Target: MSMEG_0570 family nitrogen starvation response protein, from Gammaproteobacteria.

Target sequence: MPSVNFTVKWPNGEQIQYYSPSTVIYKYLSMGQCYPSTQFLHQVENGLYAASERIRACYGFACSSAMDNLAMIKHQARLFELSPEDQITVIEMTNK

Starting antibody Fv, numbered sequentially along each chain: VH: QVQLVQSGAEVKKPGASVKVSCKGSGYTFKKYYMHWVRQAPGQRLEWIGEIFPLFSSAKYNQKFKGRVTLTVDISASTAYMELSSLRSEDTAVYYCAREAAGIDLGNAFDIWGQGTLVTVSS VL: DVVMTQSPLSLPVTPGEPASISCRSSQSLLNVLLIYSLNWYLQKPGQSPQLLIYGASNRFSGVPDRFSGSGSGTDFTLKISRVEAEDVGVYYCMQALGSPYTFGQGTKVEIK

The two are predicted to dock like this:
């Protein structure tokens, strides 16, 4: 099952790469898309929950990578003290 | 199984320091916030502080101003809380707790250690 | 600091009957994602706390459906539709909107 690296440009200009264990993340995020912070956080969460469920359904065992990446995204959002108006850009999505 | 296991009970004299450990297993330790909370006998839960292990980035309840230090050893998947200049009022059970991953969970604590009783008496 | 106030502080209940616990905050707990940063924990006798409800109204994984949370703004409620013997313990609300995170006084639920 292919996985996806996706790179996020945060409002402070930092670019951080995250990982989805499933290509289902493409249903939730689009390369080049700029999102309001609240929309990005909801969509990336739903995407990573779906990726986690896809791995469990396909392989029958827990894979922590989706939840680990969600925890990292949550940490970055807290650190950057986002407001609803802040913009977050998905600048790259590549299959692994 | 995700689990937090804390060090054993401690008896200390006033003015001493205590260092409580919390070992995480079953998850990627460095990528989750760890919180510390205490409960004095008959009292409510009281938040002490938080640390993000990957960057050793800590934030503290100002009520403990300068007396508490949170650290981690990522290679051992272990968090530490050190409380100095102990007073009898510091007698409490000290818990570590992991912050849940989900953004919709906010900063809820989904896994708790078993607690460590620290008794401060002369 | 956000002050959290629970009532009642003691709640003796007959098994099978409902229970209701109130929690009020000194300020709105709505965060920037439009989620109420209000969580409920149960501390059973001799145990560490366990998460019951997050975001004011969402049951955590594995929590029985007899537990429900509601509320908005500054006023929140935890309900147990039919109290069972295993539900005894102290219930805490916690705000996680901002540091320092703060807890209510606790509500001791016990079988009478």
């Amino acid at each position: 099952m292919p996985s996806v690296n996706f790179t996020v440009k945060w409002p402070n200009g930092e670019q951080i790469q995250y990982y989805s264990p499933s290509t289902v993340i493409y249903k939730y995020l689009s390369m080049g898309q700029c999102y309001p912070s609240t929309q990005f956080l909801h969509q990336v969460e739903n995407g990573l929950y779906a990726a986690s469920e896809r791995i469990r359904a396909c392989y029958g065992f827990a894979c922590s990578s989706a939840m680990d990446n969600l925890a990292m995204i949550k940490h970055q959002a807290r650190l950057f003290e986002l407001s609803p108006e802040d913009q977050i850009t998905v600048i790259e999505m590549t299959n692994k | 199984q995700v689990q937090l296991v804390q060090s054993g009970a401690e008896v200390k004299k006033p003015g001493a320091s205590v260092k409580v450990s919390c070992k995480g297993s079953g998850y990627t330790f460095k990528k989750y916030y760890m919180h510390w909370v205490r409960q004095a006998p008959g009292q409510r839960l009281e938040w002490i502080g938080e640390i993000f292990p990957l960057f050793s980035s800590a934030k503290y309840n100002q009520k403990f101003k300068g007396r508490v230090t949170l650290t981690v050893d990522i290679s051992a998947s272990t968090a530490y809380m050190e409380l100095s200049s102990l007073r009898s009022e510091d007698t409490a059970v000290y818990y570590c707790a992991r912050e849940a991953a989900g953004i919709d969970l906010g900063n809820a604590f989904d896994i708790w250690g078993q607690g460590t009783l620290v008794t401060v008496s002369s | 600091d956000v002050v959290m106030t629970q009532s009642p502080l003691s709640l003796p209940v007959t098994p099978g009957e409902p229970a209701s616990i109130s929690c009020r905050s000194s300020q709105s707990l709505l965060n920037v994602l439009l989620i109420y940063s209000l969580n409920w924990y149960l501390q059973k006798p001799g145990q560490s706390p366990q998460l019951l409800i997050y975001g004011a109204s969402n049951r955590f994984s594995g929590v029985p459906d007899r537990f429900s949370g509601s509320g908005s703004g500054t006023d929140f409620t935890l309900k147990i539709s039919r109290v069972e013997a295993e539900d005894v313990g102290v219930y805490y609300c916690m705000q996680a909107l901002g540091s320092p995170y703060t807890f209510g006084q606790g509500t001791k639920v016990e079988i009478k």

All structures and outcomes here were computed, and none was measured.

## Round 1: heavy Ala101

Heavy Ala101 to Phe enlarged a CDR-H3 residue that touched target Met67 and Ala71. Predicted affinity rose sharply, and this design became the baseline. The ring kept both contacts and added target Leu70, probably covering a nonpolar helical patch that a methyl group could not. The gain came despite heavy Thr28 and Tyr32 losing hydrogen bonds to target Asp68.

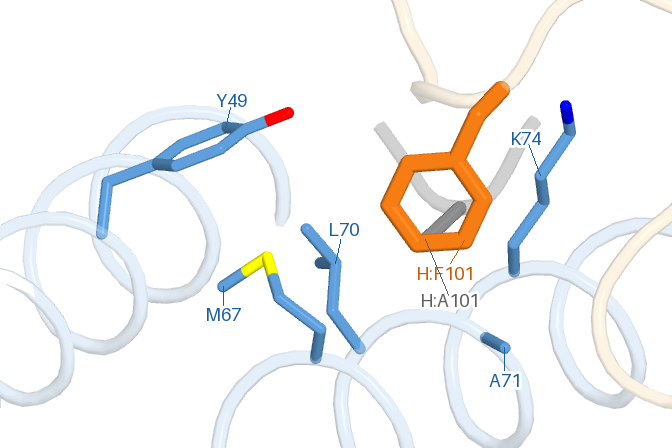
Heavy Ala101 (gray) to Phe (orange), with target Met67, Leu70 and Ala71 in blue. Here and below, any dashes link polar atoms that lie close in one sampled model; only those that persist from model to model count as bonds in the text.

## Round 2: heavy Gly102

Heavy Gly102 to Glu changed a residue with a backbone hydrogen bond to target Lys74. The result was a large predicted loss. That bond disappeared, as did the links from heavy Glu99 and Ala100 to the same lysine. The added side chain may have distorted the loop.

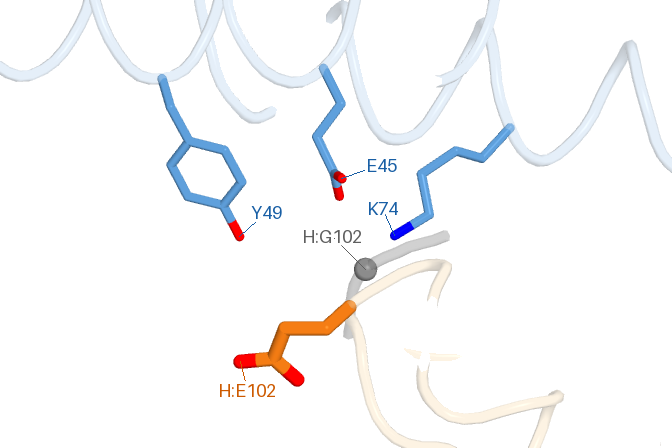
Heavy Gly102 to Glu, near target Glu45, Tyr49 and Lys74.

## Round 3: heavy Ile103

Heavy Ile103 to His replaced a side chain lying against target Leu41, Glu45 and Lys74. Predicted affinity fell steeply. The histidine could not be placed reliably, so a mismatch between its polar ring and this site is only a guess.

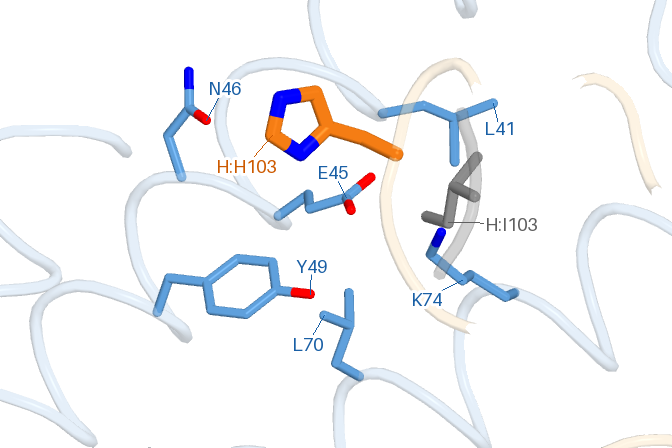
Heavy Ile103 to His, with target Leu41, Glu45, Leu70 and Lys74.

## Round 4: heavy Phe55

Heavy Phe55 to Leu removed a CDR-H2 ring that rested on target Met72 and His75. Predicted affinity was essentially unchanged, and the baseline kept Phe. Leucine only grazed His75, but new contacts, including a hydrogen bond to it from heavy Ser57, may have compensated.

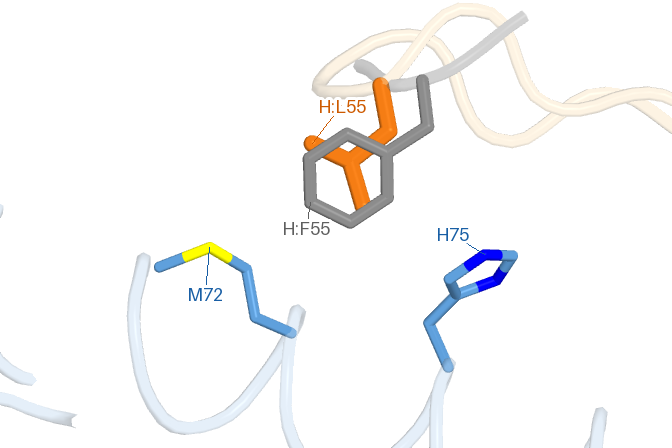
Heavy Phe55 to Leu, beside target Met72 and His75.

## Round 5: heavy Phe52

Heavy Phe52 to Tyr added a hydroxyl to a CDR-H2 ring touching target Ala71 and His75. By the model, the variant was much less likely to bind. Tyrosine kept both contacts and hydrogen-bonded to the Ala71 backbone, so the contacts did not explain the loss.

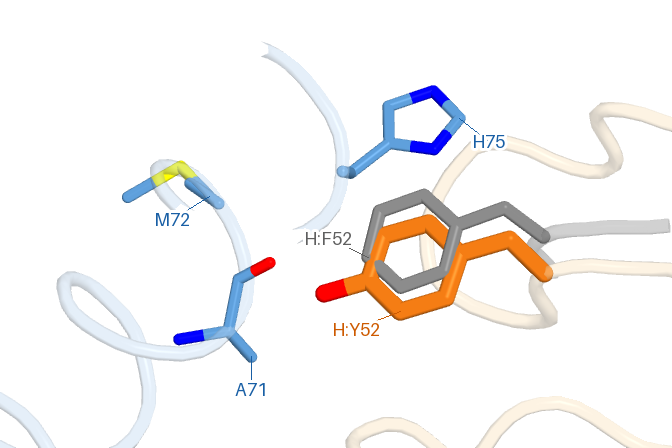
Heavy Phe52 to Tyr, with target Ala71, Met72 and His75.

## Round 6: light Leu34 and Tyr101

Light Leu34 to Ile was paired with light Tyr101 to Glu. The leucine, in CDR-L1, touched target Thr38 and Pro84, while the tyrosine, in CDR-L3, brushed target Arg78. Predicted affinity was lower. Isoleucine kept only Pro84, and glutamate found no lasting partner. Either mutation could have been responsible.

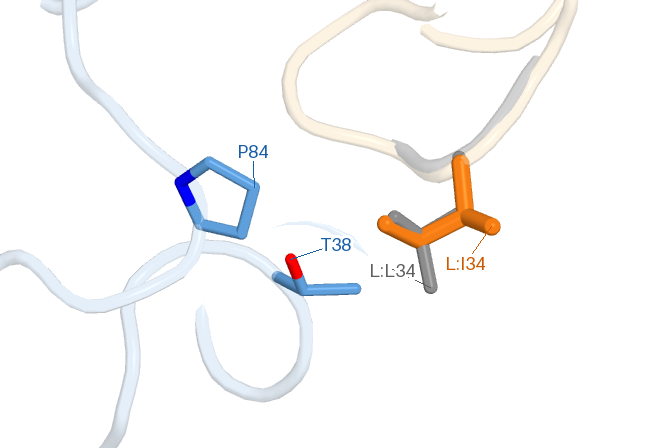
Light Leu34 to Ile, near target Thr38 and Pro84.

## Round 7: light Leu33

Light Leu33 to Phe altered a CDR-L1 contact with target Leu41 and His42. The mutation was predicted to destabilize the complex greatly. The ring reached only Leu41, while light Val32 lost target Leu41 and light Leu34 lost target Pro84, suggesting that the bulk displaced the loop.

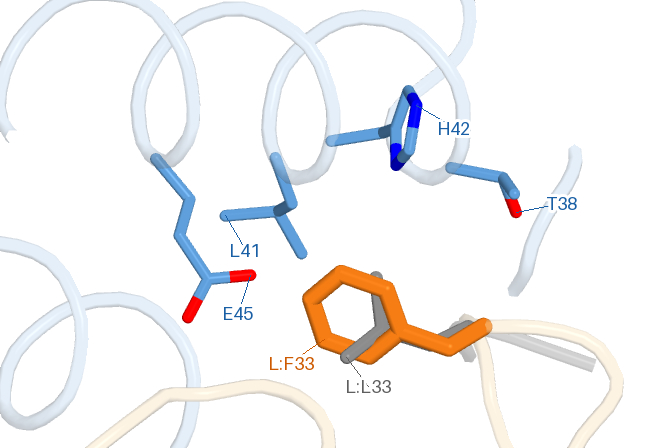
Light Leu33 to Phe, beside target Leu41 and His42.

## Round 8: heavy Phe52

Heavy Phe52 to Thr put a small polar residue where the ring had met target Ala71 and His75. Predicted affinity fell. Threonine retained only His75, and heavy Leu54 lost target Met72. The shorter side chain probably covered too little of the helix.

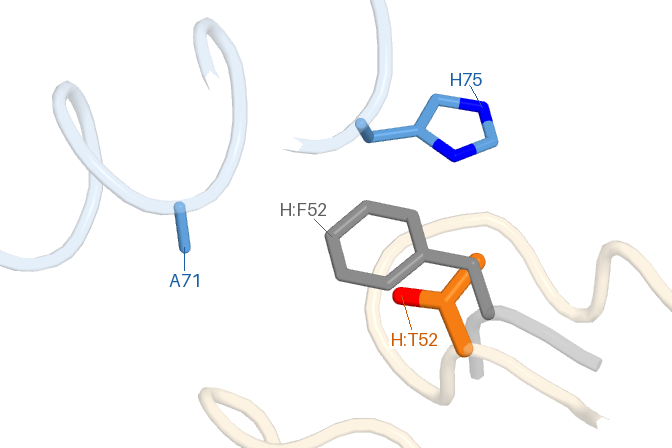
Heavy Phe52 to Thr, with target Ala71 and His75.

## Round 9: heavy Tyr33

Heavy Tyr33 to Gln replaced a CDR-H1 residue that hydrogen-bonded to target His75 and lay against both it and Arg78. Predicted affinity was far lower. The glutamine's position was uncertain, but a flexible amide plausibly could not replace a flat ring against histidine and arginine.

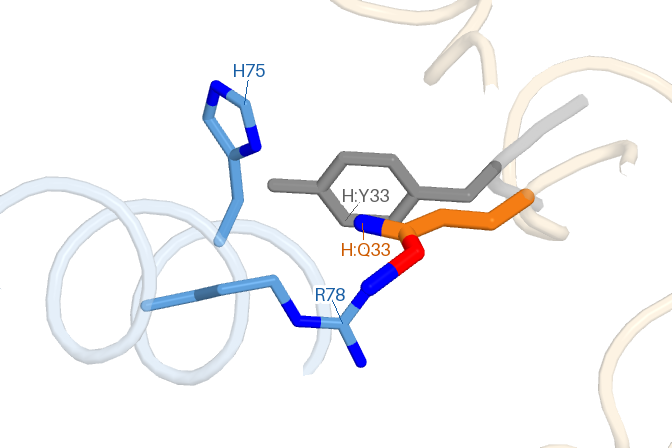
Heavy Tyr33 to Gln, near target His75 and Arg78.

## Round 10: heavy Lys31 and Phe101

Heavy Lys31 to Gln came with heavy Phe101 to Asp. Both old residues touched target Met67, and the ring also covered Leu70 and Ala71. The pair gave a large predicted loss. Glutamine kept Met67 and hydrogen-bonded to target Asp68. Aspartate left the nonpolar patch for a hydrogen bond to target Tyr49 and a salt bridge to target Lys74, which lost heavy Glu99 and Ala100. Removing the ring was the likelier cause, though this round did not isolate it.

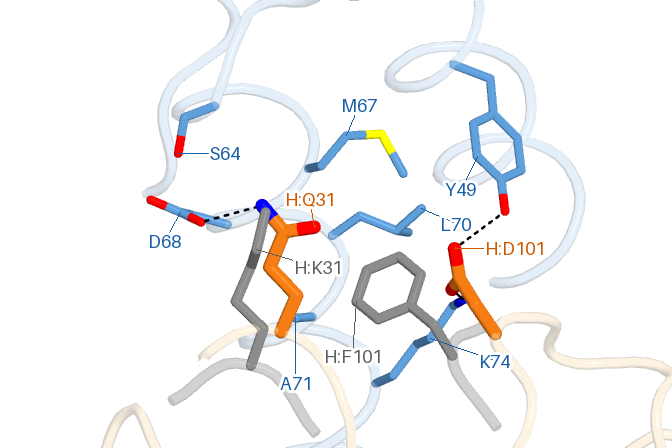
Heavy Lys31 to Gln and Phe101 to Asp, with target Tyr49, Met67, Asp68 and Lys74.

## Round 11: light Leu33 and Leu34

Light Leu33 to Lys and light Leu34 to Gln made two neighbors polar. The first had touched target Leu41 and His42, the second target Thr38 and Pro84. The model rated this design less likely to bind. Lysine kept both contacts and added a salt bridge to target Glu45, while glutamine only skimmed Thr38. Lost nonpolar contact may have outweighed the new charge pair.

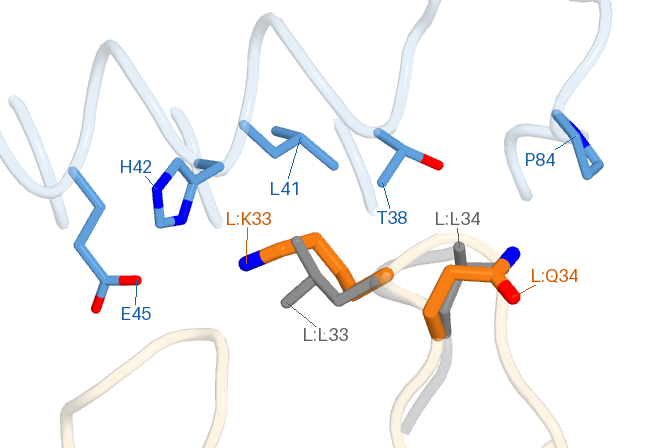
Light Leu33 to Lys and Leu34 to Gln, with target Thr38, Leu41, His42, Glu45 and Pro84.

## Round 12: heavy Phe52

Heavy Phe52 to Ser removed the ring contacting target Ala71 and His75. Predicted affinity fell sharply. Serine made only marginal contact with His75. It probably covered even less surface than threonine, which would fit the larger loss.

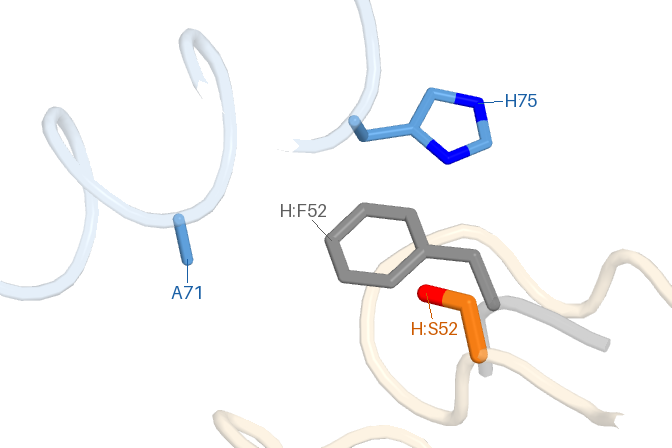
Heavy Phe52 to Ser, near target Ala71 and His75.

## Round 13: heavy Gly102

Heavy Gly102 to Ala added a methyl group where the backbone bonded to target Lys74. This was predicted to destabilize the complex. As in round 2, Lys74 lost its links to heavy positions 99, 100 and 102 and bonded to the heavy Phe101 backbone instead. The loop may need the small size or backbone freedom of glycine.

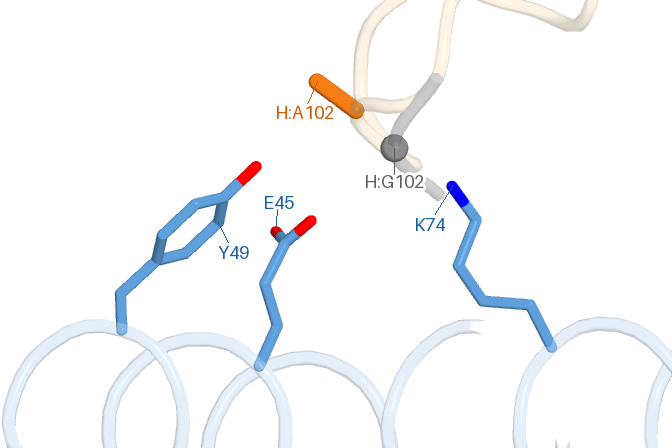
Heavy Gly102 to Ala, with target Glu45, Tyr49 and Lys74.

## Round 14: light Leu33

Light Leu33 to Tyr replaced the side chain resting on target Leu41 and His42. Predicted affinity was lower. Like phenylalanine, tyrosine kept only Leu41, suggesting that rings fitted poorly here. Heavy Glu99 and Ala100 also lost target Lys74. Why tyrosine cost less than phenylalanine was unclear.

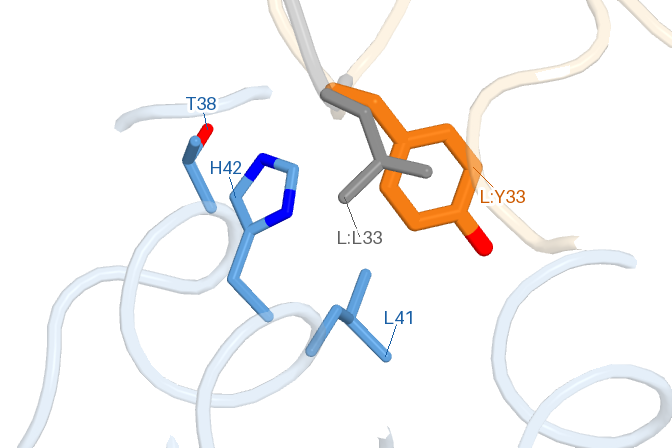
Light Leu33 to Tyr, beside target Thr38, Leu41 and His42.

## Round 15: heavy Phe101

Heavy Phe101 to Pro exchanged the residue covering target Met67, Leu70 and Ala71. A large predicted loss followed. Proline scarcely reached the patch, and the surrounding contact changes of round 1 were reversed. This again pointed to a need for a large nonpolar side chain.

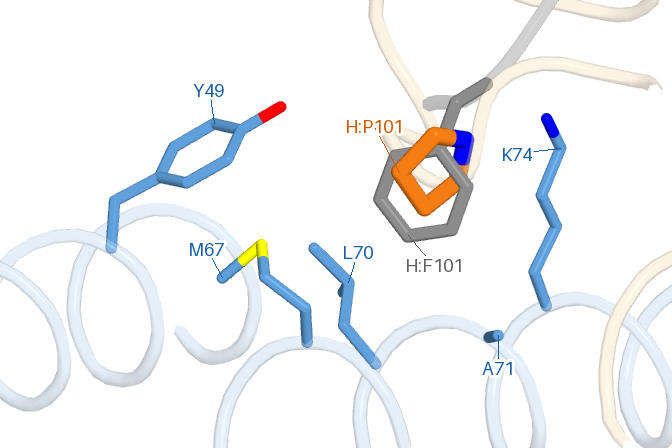
Heavy Phe101 to Pro, with target Met67, Leu70, Ala71 and Lys74.

## Round 16: heavy Lys30 and Ile103

Heavy Lys30 to Arg was combined with heavy Ile103 to Leu. The lysine, in CDR-H1, had no consistent partner, while the isoleucine touched target Leu41, Glu45 and Lys74. Predicted affinity rose, and both mutations entered the baseline. Arginine formed a salt bridge with target Asp68. Leucine kept the old contacts, including a backbone hydrogen bond to Glu45, and added target Leu70. Charge pairing, a closer nonpolar fit or both could explain the gain.

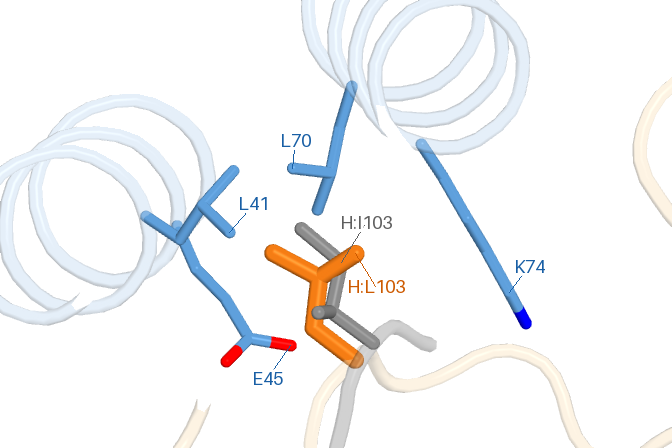
Heavy Ile103 to Leu, among target Leu41, Glu45, Leu70 and Lys74.

## Round 17: heavy Lys31

Heavy Lys31 to Gln changed a residue that now touched target Met67 and Asp68. Predicted affinity was higher, and the mutation was kept. Glutamine retained both contacts and hydrogen-bonded to Asp68 and the backbone of target Ser64. Its neutral amide may have suited these partners while easing repulsion beside heavy Arg30. The result also supported heavy Asp101 as the problem in round 10, although the baseline differed.

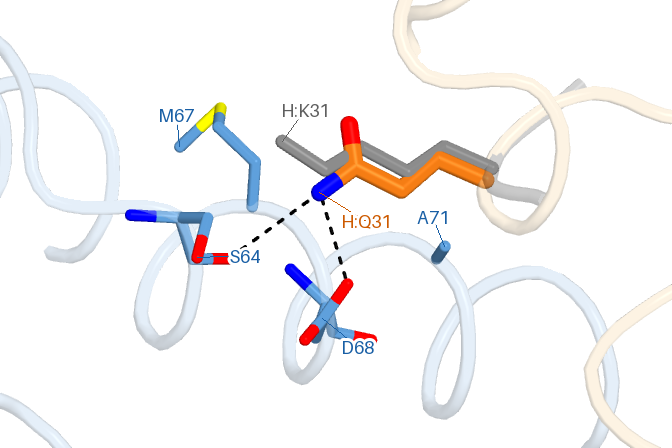
Heavy Lys31 to Gln, with target Ser64, Met67 and Asp68.

## Final design

The best design carried heavy Lys30 to Arg, Lys31 to Gln, Ala101 to Phe and Ile103 to Leu, with the light chain unchanged. Its predicted affinity was far higher than at the start, and its interface was modelled with confidence.

Final sequence: VH: QVQLVQSGAEVKKPGASVKVSCKGSGYTFRQYYMHWVRQAPGQRLEWIGEIFPLFSSAKYNQKFKGRVTLTVDISASTAYMELSSLRSEDTAVYYCAREAFGLDLGNAFDIWGQGTLVTVSS VL: DVVMTQSPLSLPVTPGEPASISCRSSQSLLNVLLIYSLNWYLQKPGQSPQLLIYGASNRFSGVPDRFSGSGSGTDFTLKISRVEAEDVGVYYCMQALGSPYTFGQGTKVEIK

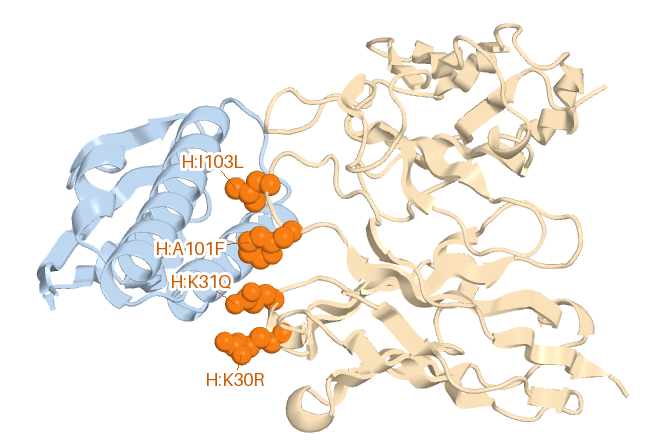
The final complex, with the target pale blue, the binder pale orange and the mutated side chains as orange spheres.

## What the predictions favored

In CDR-H3, the predictions favored a large nonpolar residue, Phe, at heavy 101 over target Met67, Leu70 and Ala71, and an aliphatic one at heavy 103 against target Leu41. Between them, heavy Gly102 appeared to let the backbone and heavy Glu99 hold target Lys74.

Around target His75, heavy Tyr33 and Phe52 beat every replacement tried, whereas heavy 55 tolerated Leu. Target Ser64 and Asp68 suited hydrogen-bond donors: Gln at heavy 31 and possibly Arg at heavy 30, which was never tested alone. Acidic heavy Glu50 and Glu99 paired with target Arg78 but were not varied. Light 33 and 34 did best as leucines, though 34 changed only in paired mutations.

The predictions argued against a side chain at heavy 102, Asp or Pro at heavy 101, His at heavy 103, Gln at heavy 33, Tyr or small polar residues at heavy 52, and aromatic rings at light 33. Designs that gained a salt bridge while giving up nonpolar contact had lower predicted affinity.